# Side-chain changes in an antibody Fv designed against ribonuclease 3

The target was the double-stranded RNA-binding (DRBM) domain of *Anaplasma marginale* ribonuclease 3: DPKTALQEWVQGRGWAMPLYKLVSKSGPEHKPVFAVEVSIQEHGNVLGTGSSKKLAEQEAAKLMLKKITE

The starting design was an antibody Fv: VH: EVKLVESGGDLVKPGGSLKLSCAASGFTFSDYDMSWVRQTPDKRLEWVATIRYNGNDKYYPDSVKGRFTISRDNAKNTLYLQIDSLKSEDTAIYFCARAEVLPTFDYWGQGTSVTVSS VL: DIVMTQSPATLSVTPGDRVSLSCRASQTITLRLHWYQQKSHESPRLLIKFAQNLESGIPSRFSGSGSGSDFTLSINSVEPEDVGVYYCQNAYDSTPTFGGGTKLEIK

Computed backbone of the complex, before any changes:
């Protein structure tokens, strides 16, 4: 689970916990698109999208992990 | 395969009118918001119209408001742009664009050329 | 309207070079910035969504960074097929605006 992996990564480094914020919900009612921002104080932010809030958070976490581990 | 094919571009005189069409295939057309984006001869891109998936809401920049009318026929999978009171500044290639989520344009057609001669 | 300013206007490079293209917004747009590539005689192609999210099917040599009002598109090892014009797009509000483009060409 990308959210759990991100949390463990930041805890292992003593960084602030990731914070997730729903930024928008768009698209037709039967095919919504959610945009979620994940941010880590002093280490950046990224937006992920998905067909549900949960899926968008997972995408955001996955993208943040890729960003901070490069 | 998502495919967008524009047509209806032509050479017209100032003050004239044109109706552009965009035939869509490879996706459920009625699920997507659609836009027209034009590229002027200096290669700049300019958004000119958006219509929501069900056709109920339409949006335009001030530069074309009152002269351009976007419409769609979801039964025919076709997007339209009516361009009235044409000005030389409307000379451009007009692209049909699909919005994954507005204003994220994930697929574009090949474009149709409109030339307004003075 | 949000004005998007791209620099440089033209960038001439050798294959294998690492390059960076700049885009600045006239106000903060958070991460709501997209990048498009347009090759000669083609329509624009979405490369990067939300400043840093690489679109499916785009080579990993492309990356995006920045937030707020200053954004960068990077190509870590330019290939001849990357020749074209790159546009940034404001995606912050309902009136999207595009930068003037950066032309990437091979020496």
């Amino acid at each position: 689970d990308p959210k759990t992996a991100l949390q463990e990564w930041v805890q292992g480094r003593g960084w602030a916990m990731p914070l997730y914020k729903l930024v928008s919900k768009s698209g037709p009612e039967h095919k919504p698109v959610f945009a979620v921002e994940v941010s880590i104080q002093e280490h950046g932010n990224v937006l992920g999208t998905g067909s549900s809030k949960k899926l968008a958070e997972q995408e955001a976490a996955k993208l943040m992990l890729k960003k901070i581990t490069e | 395969e998502v495919k967008l094919v524009e047509s209806g571009g032509d050479l017209v005189k100032p003050g004239g009118s044109l109706k552009l069409s965009c035939a869509a295939s490879g996706f459920t057309f009625s699920d997507y918001d659609m836009s027209w984006v034009r590229q002027t001869p200096d290669k700049r891109l300019e958004w000119v119209a958006t219509i929501r998936y069900n056709g109920n809401d339409k949006y335009y920049p001030d530069s074309v408001k009152g002269r351009f009318t976007i419409s769609r026929d979801n039964a025919k999978n076709t997007l339209y742009l009516q361009i009235d009171s044409l000005k030389s500044e409307d000379t451009a290639i007009y692209f049909c664009a699909r919005a994954e989520v507005l204003p994220t344009f994930d697929y574009w057609g090949q474009g149709t050329s409109v030339t307004v001669s003075s | 309207d949000i004005v998007m300013t791209q620099s440089p206007a033209t960038l001439s490079v050798t294959p294998g070079d690492r390059v960076s293209l700049s885009c600045r917004a006239s106000q903060t747009i958070t991460l709501r910035l997209h990048w498009y590539q347009q090759k000669s005689h083609e329509s624009p192609r979405l490369l990067i969504k939300f400043a840093q999210n690489l679109e499916s099917g785009i080579p990993s040599r492309f990356s995006g960074s920045g937030s707020g009002s200053d954004f960068t598109l990077s190509i870590n090892s330019v290939e001849p097929e990357d020749v074209g014009v790159y546009y940034c797009q404001n995606a912050y509000d309902s009136t999207p605006t595009f930068g003037g483009g950066t032309k990437l060409e091979i020496k």

The site comprised strand residues Val23, Ser24, Ser26, Val33, Ala35, Glu37, Asn45, Val46, Leu47 and Thr49, loop residues Gly27, Pro28, His30 and Lys31, and helical residues Leu63 and Lys67. Target residues carry no prefix, whereas H: and L: denote the binder's heavy and light chains, each numbered sequentially. All structures and binding effects were predicted by computation, and none was measured experimentally.

## Phenylalanine in place of H:Tyr53, tyrosine in place of L:Leu31

In the starting design, H:Tyr53 of CDR-H2 rested against Pro28, and L:Leu31 of CDR-L1 lay across Asn45, Val46 and Leu47. The variant was a far poorer predicted binder and could not be placed reliably on the target. Tyrosine may have been too bulky for the leucine's place, although the paired changes left the cause open.

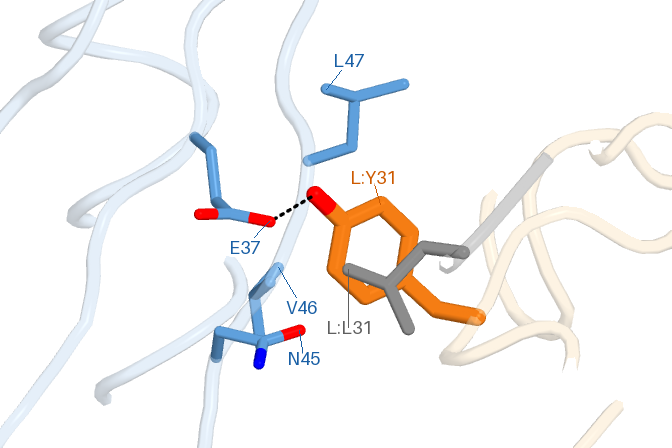
Tyrosine (orange) in place of L:Leu31 (gray), with target residues Glu37, Asn45, Val46 and Leu47 (blue). The close-ups each come from a single predicted structure, whose polar contacts are dashed; some don't hold up in repeat predictions, and the text doesn't count them.

## Glutamate in place of H:Tyr53, isoleucine in place of L:Arg32

H:Tyr53 contacted Pro28, while L:Arg32 of CDR-L1 hydrogen-bonded to the Val23 backbone. Predicted binding was reduced, and the binding orientation became uncertain. Glutamate probably suited the nonpolar proline ring less well, and an isoleucine side chain cannot donate a hydrogen bond.

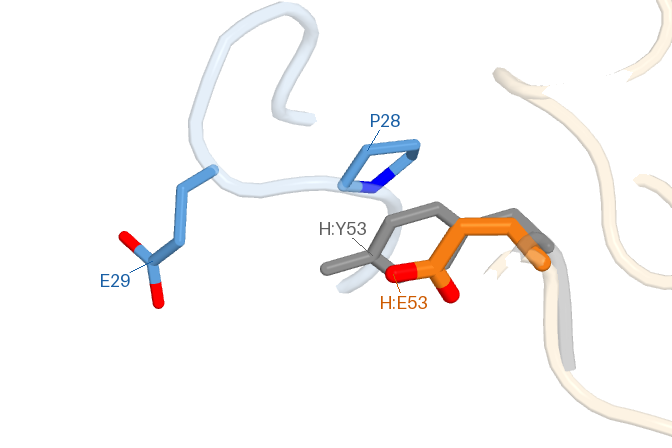
Glutamate in place of H:Tyr53, superimposed on the earlier pose near Pro28 and Glu29.

## Histidine in place of H:Asp31, lysine in place of L:Gln52

H:Asp31 of CDR-H1 formed a hydrogen bond with His30 and a salt bridge with Lys31. L:Gln52 of CDR-L2 touched Val46 and hydrogen-bonded to Lys67 and the Asn45 backbone. Predicted affinity was much lower, with no dependable model of the complex. Removing a negative charge beside Lys31 and adding a positive one beside Lys67 could both have been unfavorable.

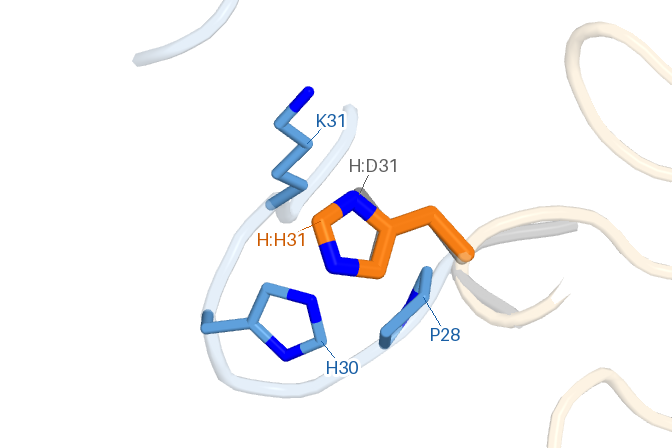
Histidine in place of H:Asp31, superimposed on the earlier pose near Pro28, His30 and Lys31.

## Valine in place of L:Ile29

L:Ile29 of CDR-L1 made no consistent contact with the target. Shortening it left predicted binding essentially unchanged. Valine also stayed off the target, which probably explained the tolerance. The starting design remained the best so far.

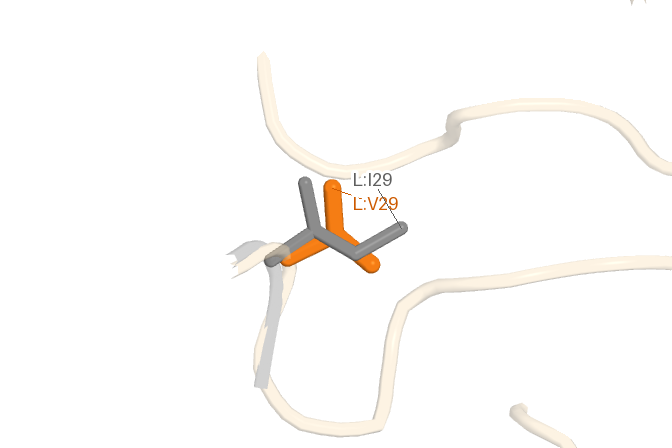
Valine in place of L:Ile29, with no target residue nearby.

## Alanine in place of L:Arg32, asparagine in place of L:Gln52

L:Arg32 hydrogen-bonded to the Val23 backbone, and L:Gln52 to Lys67 and the Asn45 backbone. Together these changes were predicted to be strongly deleterious, and no clear binding mode emerged. Alanine removed the arginine's polar group, while asparagine may have been too short to span Asn45 and Lys67.

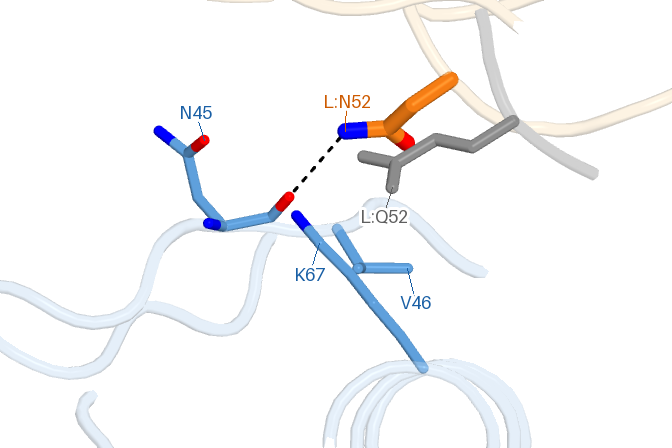
Asparagine in place of L:Gln52, beside Asn45, Val46 and Lys67.

## Aspartate in place of L:Ser94

L:Ser94 of CDR-L3 had no stable partner on the target. The variant was a better predicted binder and became the best design so far. Aspartate found no partner either, and the hydrogen bond from L:Arg32 to Val23 disappeared, so the contacts did not explain the gain. An effect on loop shape or longer-range electrostatics was possible.

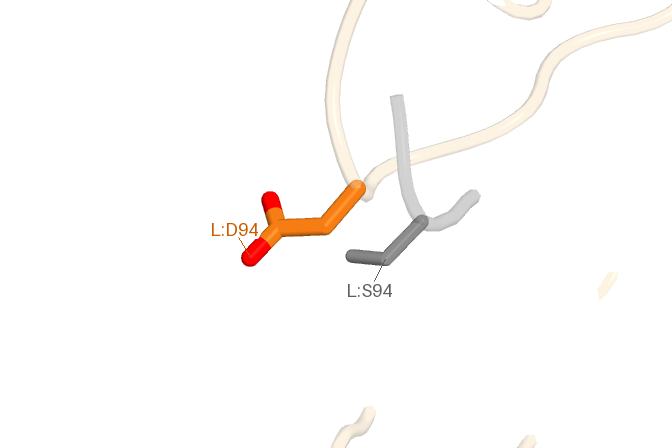
Aspartate in place of L:Ser94, with no target residue close enough to show.

## Asparagine in place of H:Pro103, valine in place of L:Ile29

Neither H:Pro103 of CDR-H3 nor L:Ile29 touched the target consistently. Predicted binding was greatly improved, and both changes were carried forward.

The new residues made no lasting contacts themselves, but H:Val101 gained packing against Ser26, H:Leu102 against Val23 and H:Asp31 against Pro28, while L:Gln52 lost contact with Val46. Because valine alone had been neutral, albeit in the starting design, the heavy-chain change was the likelier cause. Removing proline's backbone constraint may have let the neighboring CDR-H3 residues settle onto the strand.

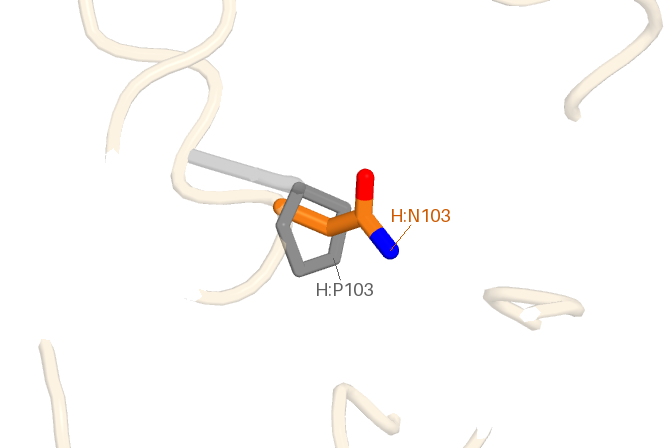
Asparagine in place of H:Pro103, with no target residue nearby.

## Lysine in place of H:Tyr53, aspartate in place of L:Asn53

H:Tyr53 now covered Gly27 and Pro28, and L:Asn53 of CDR-L2 hydrogen-bonded to the Leu47 backbone. Predicted affinity was far lower than for the best design so far, and the complex could not be modelled with confidence. Lysine offered no flat ring to the loop, and aspartate lacked asparagine's hydrogen-bond donor; either loss might have been responsible.

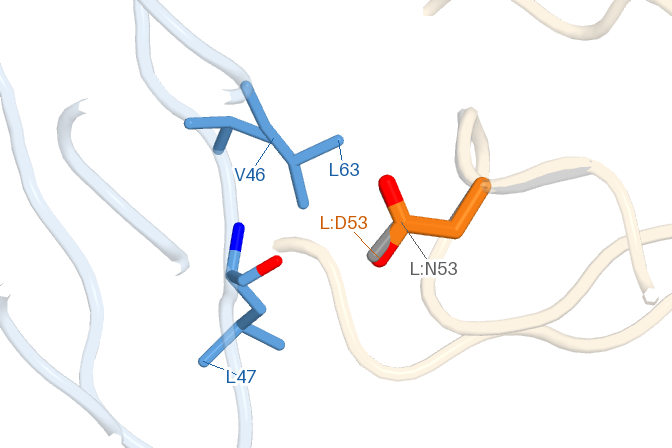
Aspartate in place of L:Asn53, superimposed on the earlier pose near Val46, Leu47 and Leu63.

## Serine in place of both L:Tyr92 and L:Asp94

Neither CDR-L3 residue held a regular contact with the target. The resulting variant was a poorer predicted binder. The serines also stayed off the target; L:Gln52 regained Val46, but L:Arg32 lost its packing against Val23 and framework residue L:Ser67 its hydrogen bond to Asn45. Reversing the earlier change at L:94 probably contributed, while the role of L:Tyr92 remained unresolved.

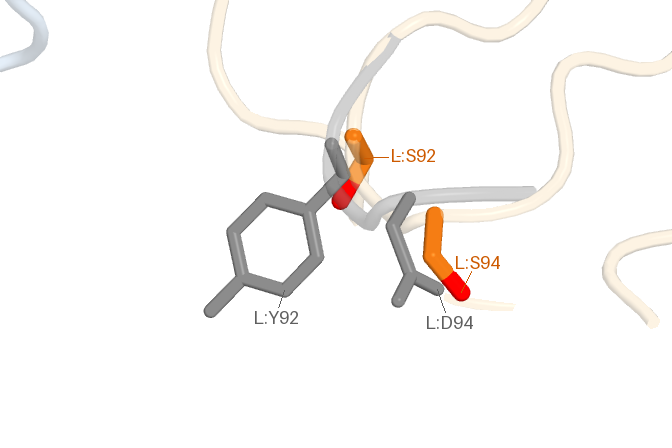
Serine in place of both L:Tyr92 and L:Asp94, with no target residue in range.

## Leucine in place of L:Arg32

L:Arg32 lay against Val23 in the best design so far. The change was predicted to be roughly neutral and was not kept. Leucine preserved that contact, suggesting that a nonpolar side chain could serve here. Elsewhere, L:Gln52 regained Val46, while H:Val101 lost Ser26 and H:Leu102 lost Val23.

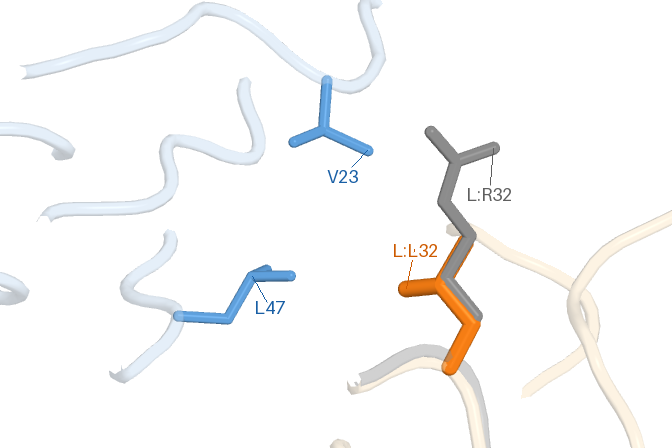
Leucine in place of L:Arg32, beside Val23 and Leu47.

## Histidine in place of H:Asp31, phenylalanine in place of L:Gln52

H:Asp31 touched Pro28 and Lys31 and hydrogen-bonded to His30, while L:Gln52 linked the Asn45 backbone and Lys67. Predicted binding was sharply reduced.

Histidine still touched Pro28 and Lys31, and phenylalanine leaned against Lys67, but the hydrogen bonds at both positions were gone. H:Leu102 and L:Arg32 also lost Val23, and L:Ser67 lost Asn45. Packing apparently could not replace the polar interactions, although neither change was examined alone.

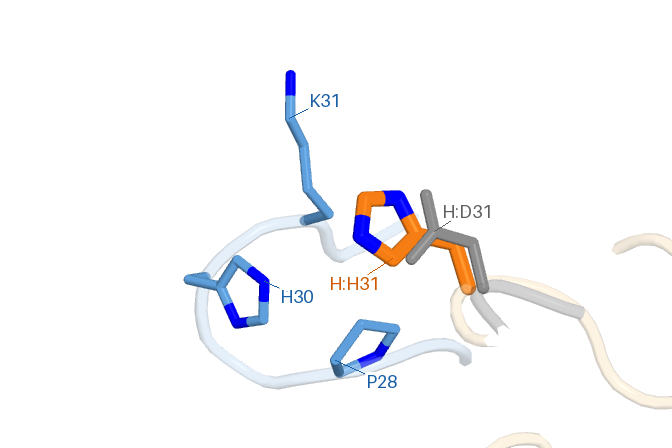
Histidine in place of H:Asp31, beside Pro28, His30 and Lys31.

## Aspartate in place of H:Asn54, lysine in place of L:Arg32

H:Asn54 of CDR-H2 had no persistent target contact, whereas L:Arg32 rested on Val23. Predicted affinity was higher, making this variant the best design so far. Aspartate remained out of steady contact, lysine only grazed Val23, and H:Leu102 lost its packing there. The contacts thus offered no explanation, and neither change could be credited separately.

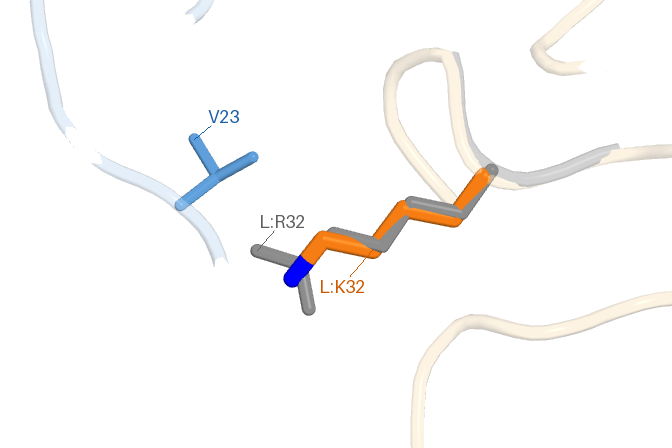
Lysine in place of L:Arg32, near Val23.

## Tyrosine in place of L:Leu31, lysine in place of L:Phe50

L:Leu31 covered Asn45, Val46 and Leu47, and L:Phe50 of CDR-L2 covered Leu47 and Thr49. The pair of changes gave a much poorer predicted binder with no well-defined placement. Added bulk at one position and a charge at the other probably disrupted the hydrophobic packing around Leu47.

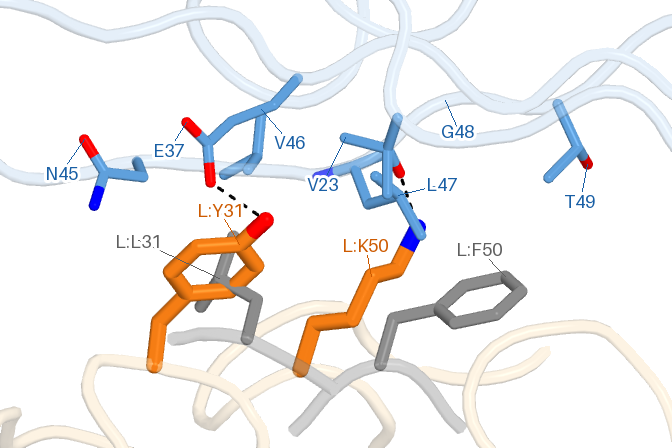
Tyrosine in place of L:Leu31 and lysine in place of L:Phe50, with target residues including Asn45, Val46, Leu47 and Thr49.

## Phenylalanine in place of H:Tyr53

H:Tyr53 lay against Gly27 and Pro28. Without its hydroxyl group, predicted binding was about the same, and tyrosine was retained. Phenylalanine kept both partners, although H:Asp31 lost its packing against Lys31. The hydroxyl therefore appeared dispensable, which pointed to tyrosine at L:31 as the likelier problem in the first variant, allowing for the different background.

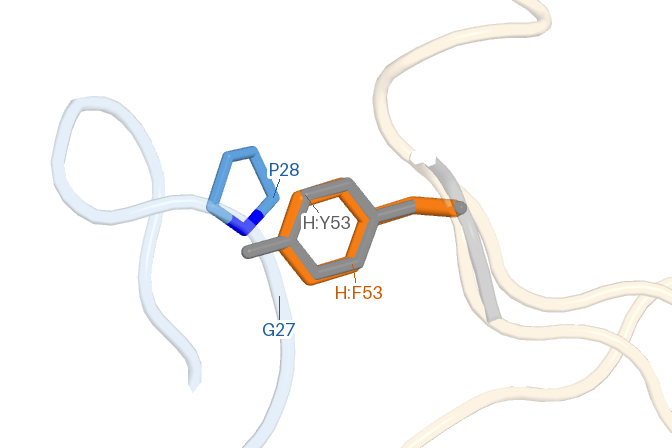
Phenylalanine in place of H:Tyr53, beside Gly27 and Pro28.

## Alanine in place of H:Tyr53

This change removed the whole ring from the residue covering Gly27 and Pro28. It was predicted to be deleterious. Alanine scarcely reached Pro28 and no longer met Gly27, supporting the inference that this glycine–proline stretch favored a broad, flat side chain.

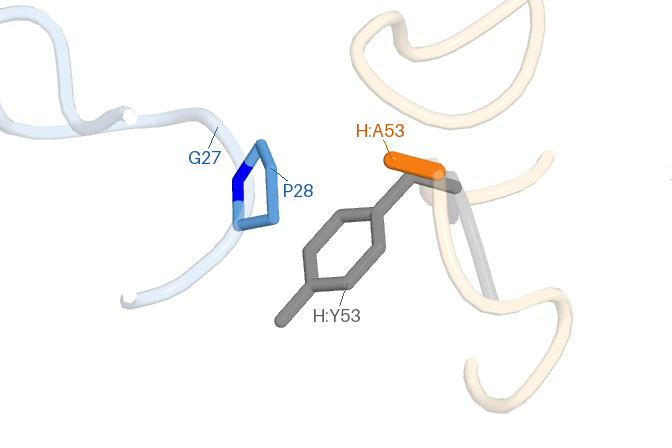
Alanine in place of H:Tyr53, near Gly27 and Pro28.

## Aspartate in place of L:Leu31, arginine in place of L:Gln52

L:Leu31 packed along the strand from Asn45 to Leu47, and L:Gln52 hydrogen-bonded to the Asn45 backbone and Lys67. The variant had far lower predicted affinity, and its position on the target was uncertain. Aspartate would have brought a charge to a largely nonpolar contact, while arginine may have been repelled by Lys67.

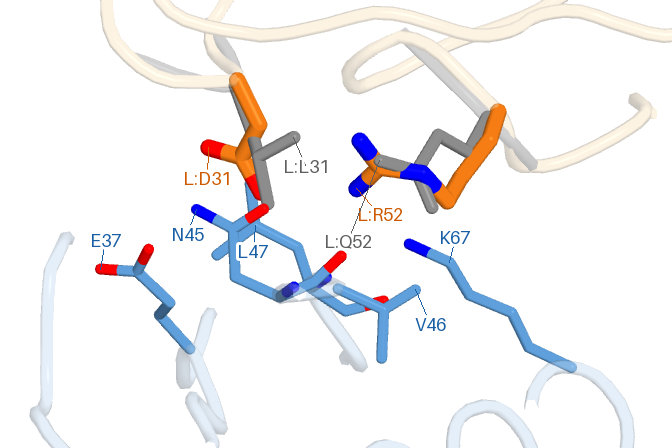
Aspartate in place of L:Leu31 and arginine in place of L:Gln52, superimposed on the earlier pose near Glu37, Asn45, Val46, Leu47 and Lys67.

## The final design and the preferences of the site

The best design overall carried H:Asp54, H:Asn103, L:Val29, L:Lys32 and L:Asp94: VH: EVKLVESGGDLVKPGGSLKLSCAASGFTFSDYDMSWVRQTPDKRLEWVATIRYDGNDKYYPDSVKGRFTISRDNAKNTLYLQIDSLKSEDTAIYFCARAEVLNTFDYWGQGTSVTVSS VL: DIVMTQSPATLSVTPGDRVSLSCRASQTVTLKLHWYQQKSHESPRLLIKFAQNLESGIPSRFSGSGSGSDFTLSINSVEPEDVGVYYCQNAYDDTPTFGGGTKLEIK

It was a far better predicted binder than the starting design, and its interface was modelled with confidence.

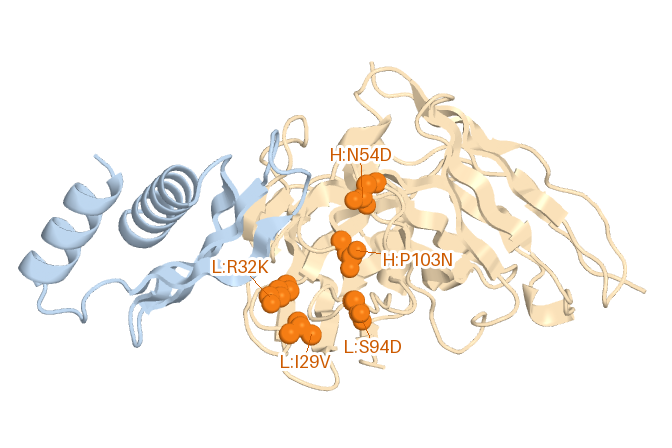
The final complex, with the target in pale blue, the binder in pale orange and the side chains differing from the start as orange spheres.

Along the strand from Asn45 to Thr49, the predictions favored hydrophobic packing by L:Leu31 and L:Phe50, flanked by neutral amides: L:Gln52 for the Asn45 backbone and Lys67, and L:Asn53 for the Leu47 backbone. L:Ser67 added a hydrogen bond to Asn45. At the target's loop, they favored an aromatic ring at H:53 over Gly27 and Pro28, and a small acidic residue at H:31 beside His30 and Lys31. H:Tyr32 hydrogen-bonded to Lys31, while nonpolar H:Val101 covered Ser24, Ser26 and Val33, with H:Leu102 also on Ser24.

The predictions argued against removing the ring at H:53, introducing charge at L:31, L:50 or L:53, enlarging L:Leu31, or replacing H:Asp31 or L:Gln52, though all but the first rested on paired changes. L:32 was more tolerant, accepting arginine, leucine or lysine. Every gain in predicted binding included a change at a position without steady target contact. Overall, the predictions favored preserving the main packing and hydrogen-bonding residues while adjusting the loops around them, as with aspartate at L:94 and, probably, asparagine at H:103.